# Reshaping a minibinder for MsrA

The target was peptide methionine sulfoxide reductase MsrA from Actinomycetes.

Target sequence: MTTNPSPTTQHFAAGPHQDWPRLPEGAERYLDSPTAGTLPADIPGGRHPILDALELHPVNGTRATDPVPTGFEVLYLAAGCFWGVERIFWRQEGVWATAVGYMGGGNANPTYREVCTGRTGHAETVAVAYDPSVTGEGGASLIKTFFENHDSTRPNRHGNDVGTQYRSAIWVTTPRQAEVASLLRGAWVAELERAVPGARCYTTIGEAGACFAQSGGPFYLAEDYHQAYLEKNPDGYCNHGPNGVSCPVGILNMPAQVSIEPPR

Starting binder: MLTEEQINRLADFALEVADENPDDHEAIHHAGRGRYLLLEGDPDDPEDIAAMADVMEAFSERLPEEFAEALAA

Predicted complex (target, then binder):
Amino acid sequence: MTTNPSPTTQHFAAGPHQDWPRLPEGAERYLDSPTAGTLPADIPGGRHPILDALELHPVNGTRATDPVPTGFEVLYLAAGCFWGVERIFWRQEGVWATAVGYMGGGNANPTYREVCTGRTGHAETVAVAYDPSVTGEGGASLIKTFFENHDSTRPNRHGNDVGTQYRSAIWVTTPRQAEVASLLRGAWVAELERAVPGARCYTTIGEAGACFAQSGGPFYLAEDYHQAYLEKNPDGYCNHGPNGVSCPVGILNMPAQVSIEPPR
Amino acid sequence: MLTEEQINRLADFALEVADENPDDHEAIHHAGRGRYLLLEGDPDDPEDIAAMADVMEAFSERLPEEFAEALAA
């Protein structure tokens, strides 16, 4: 049951009642579609949020429901197993907080077990709350890091992690994020094609406000044991790291003059 | 080559692993991707074969012999 959200109150990875407003007219030109990256569920949702205890994040000292500071923004980034994806971002300059959860599917309050069945339609997703004065407008440095640190060339998988929960997706919350994500993906695709002829980028760009959000959401916080998983379990499973292709950010200011490094 | 019945039994086994090991989060992770490969994967695709072998290695001490033999074929 969603309440009427305050348009001025935003919570980083906030609890099950966080709604994002739809983007203003015109921003859709930068999305694949408002609902890009979403999939239906074929199992029912849960009635209650699955995150019952909100502990301090061991890296950044926030709780998942802490209000995002005034002027900070949130991006939702899906790039395979969220244990590794969260670690990519939590110490990056400009990042205030990270949380892991489930997004883009068709049911409410999914558990990790349910998501792992592939029947919820959710992707494993990281919410990244950040200071745009540090990252650049629209989270430019974060989107650069996103493309550089996972394999976006396959649908519904990341390495040996096969399943729709491991799909590559960006869900945006502001018009500037939509514009920046679109431009940087275009620049990334150009570099990818030069480095690996014939490769495609399967990352979708959609908007958080168009994702399924009944009984909470659109970002459903994952269980506490998943938060900061690789900080708590340094020898834990991870298949993320630099992919050897640079994502240029210069396109945001002027026509890019790019030099491609070959993939490794 | 697995029959449809064997595929469904192995997919059900993956869910049982998750249910029987609720505190073993990596076991749940590997059970989920194994189930997906059984139901949606291409048994002739070398990348899917490699991904399944990775799943089998992650479960090596807990995988029933029946499943290990069927998946290795």

All structures and binding effects described here were computed, and it would take experiments to confirm them.

## The aromatic patch and the loop around the target's D161

If the starting binder was given H25I and D54E, it was predicted to bind the target far less strongly. Its H25, on helix 2, had rested against the target's W83 and Y225, while D54, on helix 3, had touched the target's N160. The variant could not be placed reliably on MsrA. Losing a flat ring beside aromatic side chains was a plausible cause, though the pair left the blame unassigned. The starting sequence remained the working design.

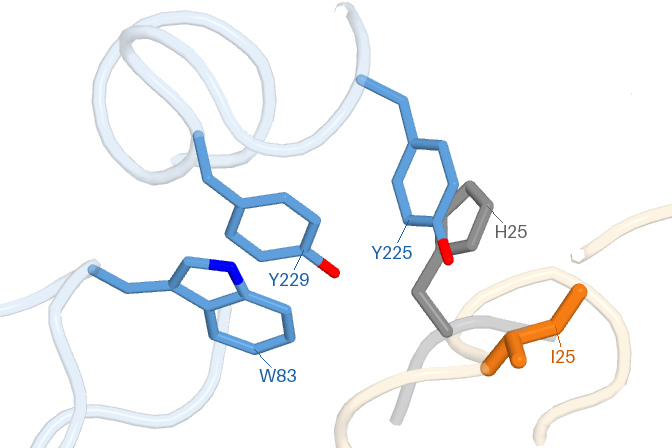
H25I beside the target's W83, Y225 and Y229, with the old side chain in gray, the new one in orange and target residues in blue. The close-ups each come from a single predicted structure, whose polar contacts are dashed; the description keeps to bonds found in a majority of the models.

D19E with R33M rendered the binder far less potent in the predictions. On helix 1, D19 had formed a salt bridge with the target's R113. On helix 2, R33 had paired with the target's D161 and hydrogen-bonded to the backbone of its N160. Glutamate holds its charge farther out than aspartate, and methionine cannot reproduce arginine's polar bonds. Either change could have mattered, but no trustworthy complex emerged to show which, and both were dropped.

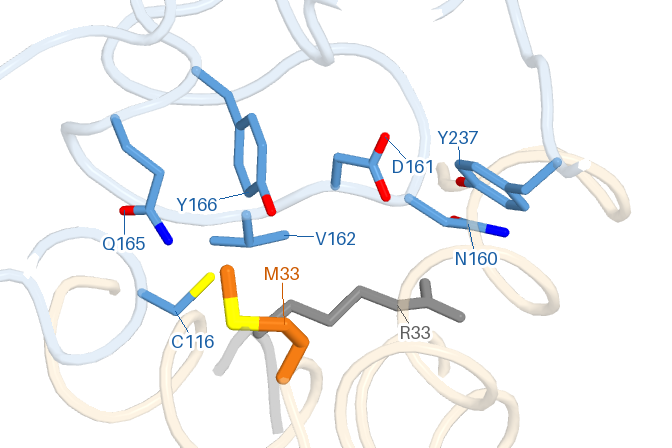
R33M overlaid on the earlier design's pose, near target residues including N160, D161 and V162.

## Helix 3 and the middle of helix 2

Of the two, the working design and the E47D variant, the better predicted binder was the variant. E47, on helix 3, had formed salt bridges with the target's R154 and R157. The shorter aspartate kept the bridge to R154, while its backbone hydrogen-bonded to R157. An acid suits this positively charged loop, and the shorter reach may have let the helix settle against it more comfortably. E47D was carried forward.

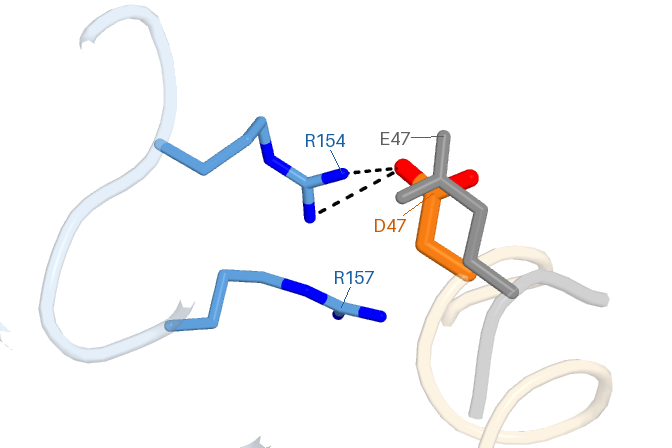
E47D with the target's R154 and R157.

I49V plus A51R versus the working design came out as a large predicted advantage for the working design. Both positions lay on helix 3, where I49 had made no lasting contact with MsrA and A51 had sat against the target's N160. The variant found no convincing binding position. Valine might have loosened the binder's own packing, or the long arginine might have fitted poorly in this setting, but the contacts could not decide it.

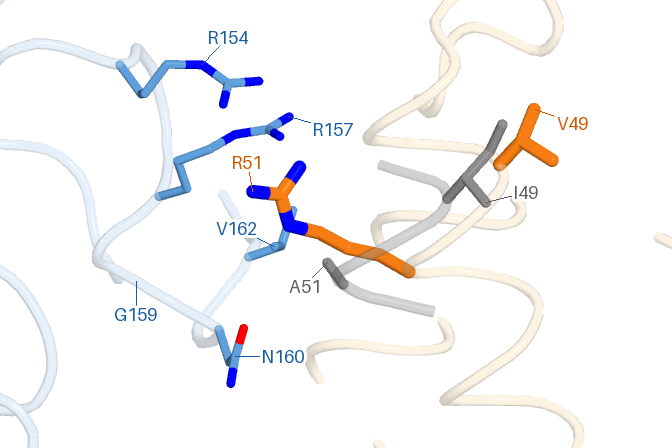
A51R and I49V with the target's R154, R157, G159, N160 and V162.

When H29R and A51R went into the binder together, predicted affinity rose. H29, on helix 2, had nestled against the target's C81, Y166 and Y237, with hydrogen bonds to D161 and Y166. R29 instead hydrogen-bonded to the target's Y112. On helix 3, R51 lay against the target's V162, where alanine had touched N160; arginine's long hydrocarbon stem can suit such a nonpolar neighbor.

The effects spread further. The binder's E26 lost its contacts with the target's W83, Y229 and Y237, while the binder's N8 gained a hydrogen bond to the target's D42 and contact with R119. The binder's E4 also came close to that same D42, a potentially repulsive pairing. This suggested a shift of the interface toward helix 1. Arginine at 51 could evidently be accommodated, but neither substitution had been tested alone. Both joined the working design.

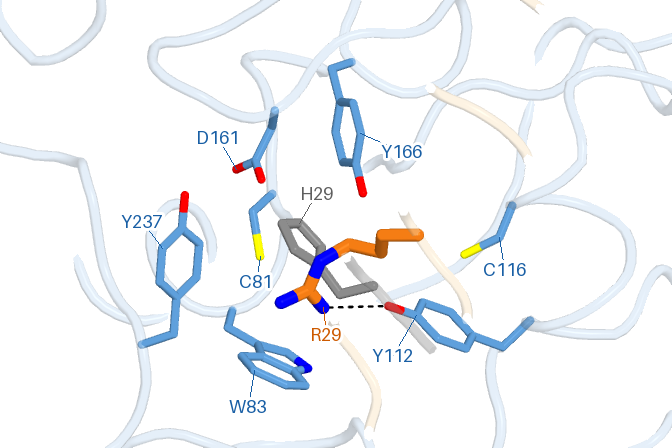
H29R among the target's C81, W83, Y112, C116, D161, Y166 and Y237.

## Facing the target's Y112, R113 and Y225

If the working design took on A18I and I28L, it was expected to bind far less strongly. A18, on helix 1, had no steady partner, whereas I18 reached the target's R113 and T117. On helix 2, L28 kept isoleucine's contacts with the target's R113 and C116 and added Y112. The binder's L15, R33 and R35 also gained contacts, while its N8 let go of the target's D42 and R119. These exchanges did not readily explain so large a drop, and the pair was discarded.

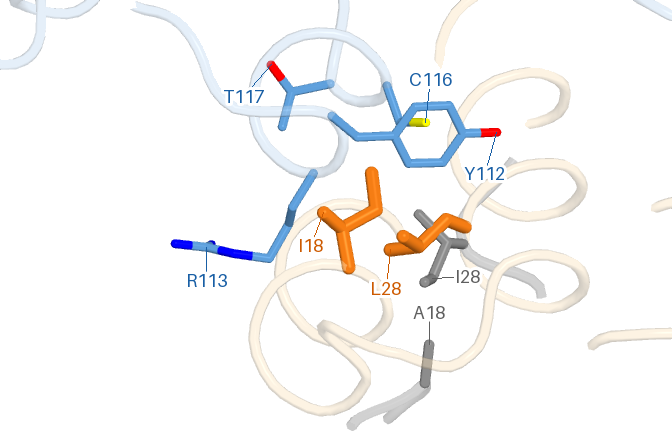
I28L and A18I with the target's Y112, R113, C116 and T117.

Pairing I28L with R33Q made the binder much less potent, as modelled. I28 had leaned on the target's R113 and C116, and R33 had hydrogen-bonded to the backbone of the target's N160. Leucine branches at a different point from isoleucine, and glutamine is shorter than arginine and uncharged. Without a dependable structure for the variant, their effects could not be told apart.

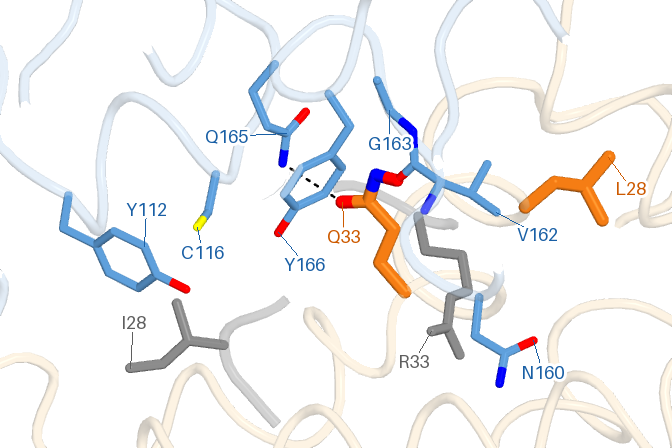
R33Q and I28L near target residues including Y112, C116, N160 and V162.

Between the working design and a variant carrying A18I and H25I, the predictions favored the working design by a wide margin. The binder's A18 had no stable contact to lose. Its H25, however, had sat among the target's W83, Y112 and Y225 and hydrogen-bonded to Y225. Isoleucine offers neither a ring nor a polar side-chain atom, which could explain why the variant's placement was so uncertain, although A18I might have contributed.

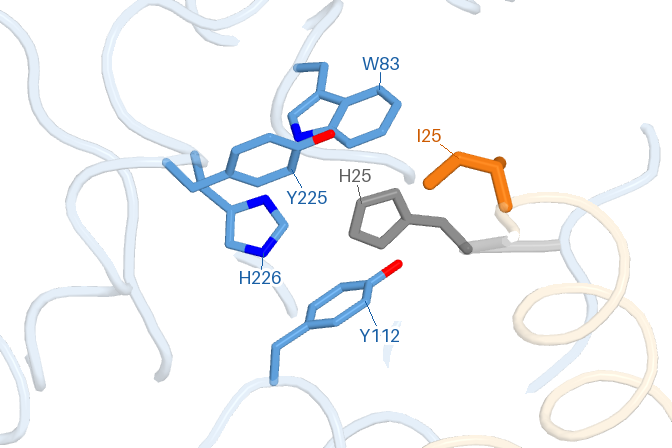
H25I superimposed on the earlier design's pose, with the target's W83, Y112, Y225 and H226.

With H25I and I28L set against the working design, the computed advantage went heavily to the working design. These positions lay about a turn apart on helix 2, with H25 facing the target's aromatic patch and I28 its R113 and C116. No credible bound arrangement was found. Reshaping adjacent contact points may have disturbed the fit of this whole end of the helix.

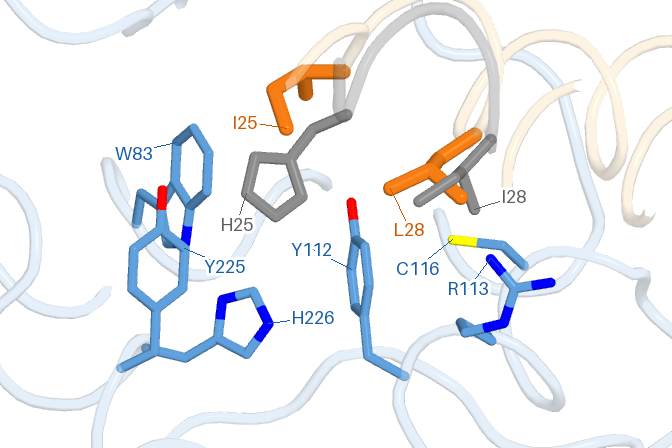
H25I and I28L laid onto the earlier design's pose, beside the target's W83, Y112, R113, C116, Y225 and H226.

When I28L and R33M were put into the binder, predicted affinity held about level. L28 again touched the target's Y112 as well as R113 and C116. M33 gave up arginine's hydrogen bond to the target's N160 backbone and settled against V162, a natural partner for a nonpolar side chain. Elsewhere, the binder's N8 and R29 lost their hydrogen bonds to the target's D42 and Y112, respectively, and its L15 left the target's R113. Gains and losses may have cancelled, and the working design stayed as it was.

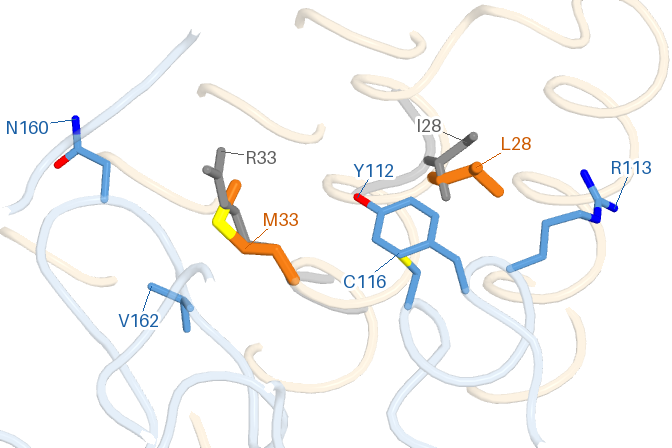
I28L and R33M with the target's Y112, R113, C116, N160 and V162.

## Along helix 2 and across to helix 1

If the binder received I28T and R35F, it was predicted to bind much more weakly. Threonine put a smaller, polar group where I28 had met the target's R113 and C116. R35, also on helix 2, had formed a salt bridge with the target's D42, hydrogen-bonded to the backbone of its G118 and rested against R119. Phenylalanine could supply neither polar interaction. Both changes were therefore suspect, and the variant had no well-defined place on the target.

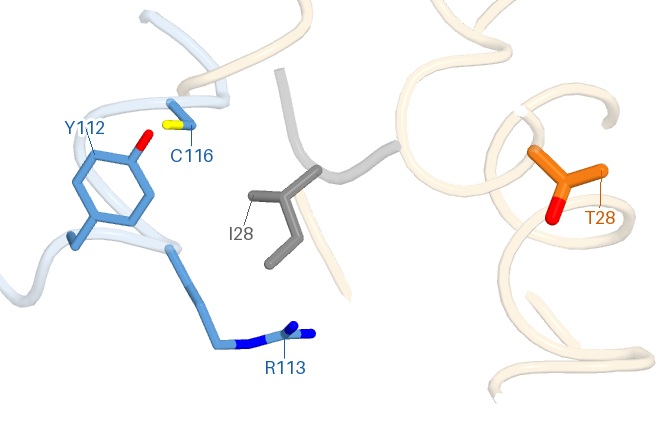
I28T overlaid on the earlier design's pose, with the target's Y112, R113 and C116.

H25I alone rendered the binder far less potent in the calculations. Histidine's contacts with the target's W83, Y112 and Y225 disappeared, and the binder adopted a different orientation in which I25 only grazed the target's N156 and T164. The substitution was thus damaging by itself, consistent with every pair that had contained it. A ring able to hydrogen-bond to a tyrosine probably helped to position the whole binder.

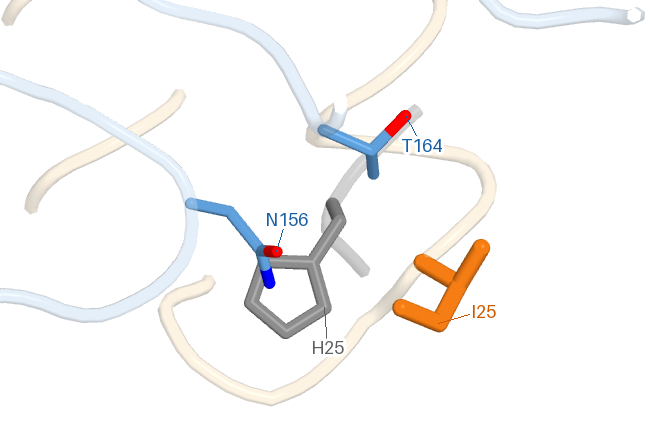
H25I near the target's N156 and T164, with the old binder laid onto the new pose.

Of the working design and the R35A variant, the working design was by far the better predicted binder. Alanine removed the side chain that had reached the target's D42, G118 and R119, and the resulting complex was too uncertain to interpret. Together with the earlier pair containing R35F, this suggested that the position needed arginine's long reach and charged, hydrogen-bonding tip.

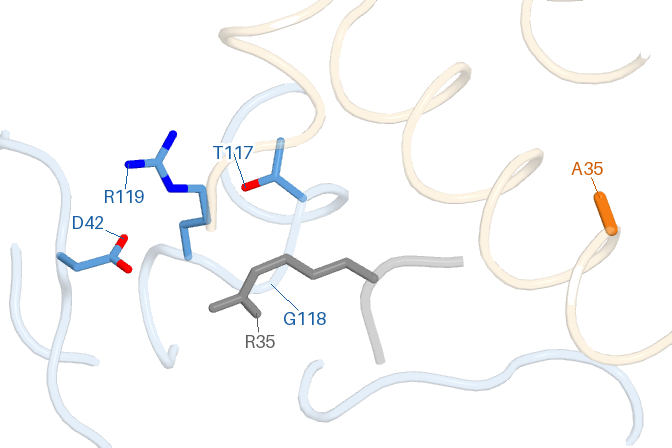
R35A superimposed on the earlier design's pose, with the target's D42, T117, G118 and R119.

I28L alone versus the working design gave a large modelled advantage to the working design. Leucine retained the contacts with the target's R113 and C116 and added Y112, while the binder's N8 lost its hydrogen bond to the target's D42. Those modest changes did not account for the size of the penalty. The result did imply that R33M had compensated for leucine in the earlier tie, something R33Q had not done.

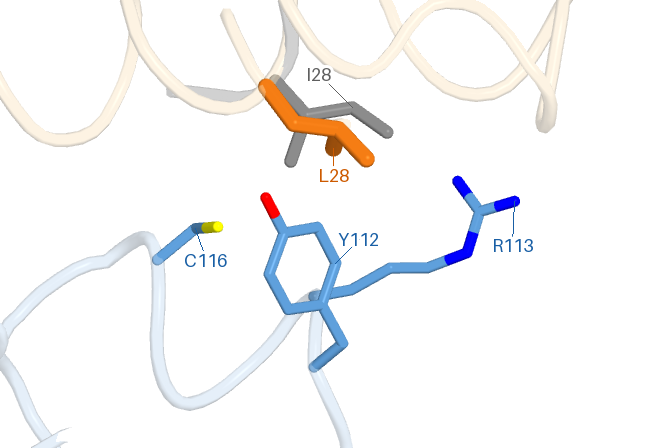
I28L with the target's Y112, R113 and C116.

When A18I and R33Q were introduced together, predicted affinity rose. I18 reached the target's R113 and T117, which alanine had not steadily touched. Q33 traded arginine's bond to the target's N160 backbone for hydrogen bonds to D161 and the V162 backbone, and it fitted against D161, V162 and Y166. A compact amide, able to both donate and accept hydrogen bonds, may have suited this loop.

Meanwhile, the binder's L15 met the target's R119, and its R35 and R51 hydrogen-bonded to the target backbone at T117 and N160, respectively. The binder's N8 lost its contacts, but its E4 also moved away from the like-charged target D42. Both substitutions were kept, with no way to divide the credit. Each had previously appeared only alongside I28L or H25I, so a harmful partner may have hidden its value.

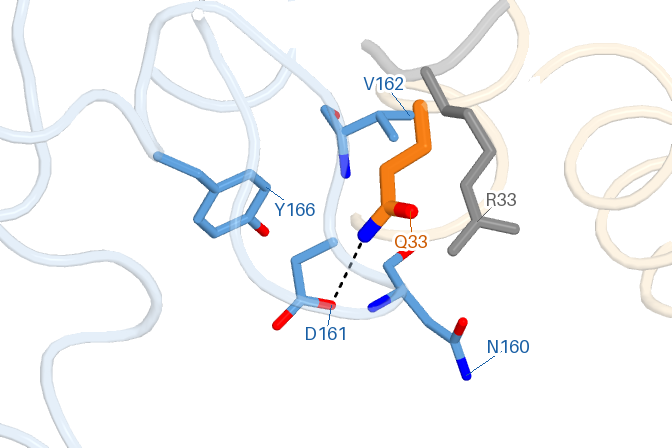
R33Q with the target's N160, D161, V162 and Y166.

## The interface as a whole

The best design carried A18I, H29R, R33Q, E47D and A51R. It was predicted to bind far better than the starting sequence, with a confidently modelled interface.

Final binder: MLTEEQINRLADFALEVIDENPDDHEAIRHAGQGRYLLLEGDPDDPDDIARMADVMEAFSERLPEEFAEALAA

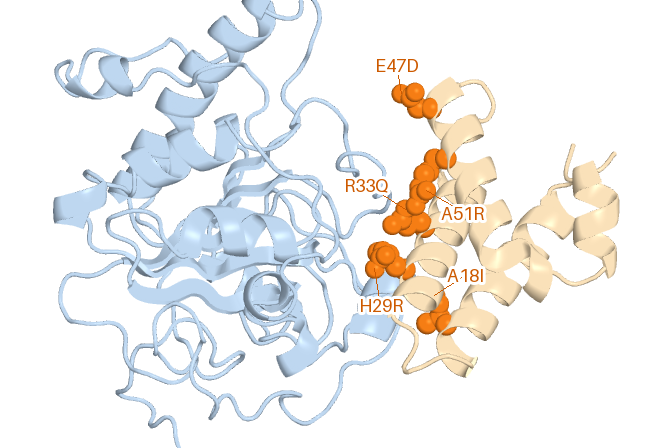
The final complex, with the target in pale blue, the binder in pale orange and side chains that differ from the start as orange spheres.

On the binder's helix 2, the predictions favored histidine at 25 against the target's Y112 and Y225, isoleucine at 28 against its Y112, R113 and C116, and arginine at 35. That arginine ended up bonded to the target's T117 backbone and lying along R119, despite their like charges. From helix 1, the nonpolar L15 and I18 covered the same stretch of the target.

Around the target's V162, the favored arrangement combined hydrogen bonds from the binder's Q33 with packing from its Y36, L37 and R51. The target's R154 and R157 were matched by the binder's acidic D45, D47 and D48, with aspartate preferred over glutamate at 47. The gains from I18 with Q33, and from R29 with R51, were shown only as pairs, and R29 had no steady target contact in the final model.

The substitutions the predictions most clearly disfavored were H25I, R35A and the seemingly conservative I28L. Taken together, they pointed to a binder that keeps a polar ring at 25, isoleucine's particular shape at 28 and a long, basic side chain at 35.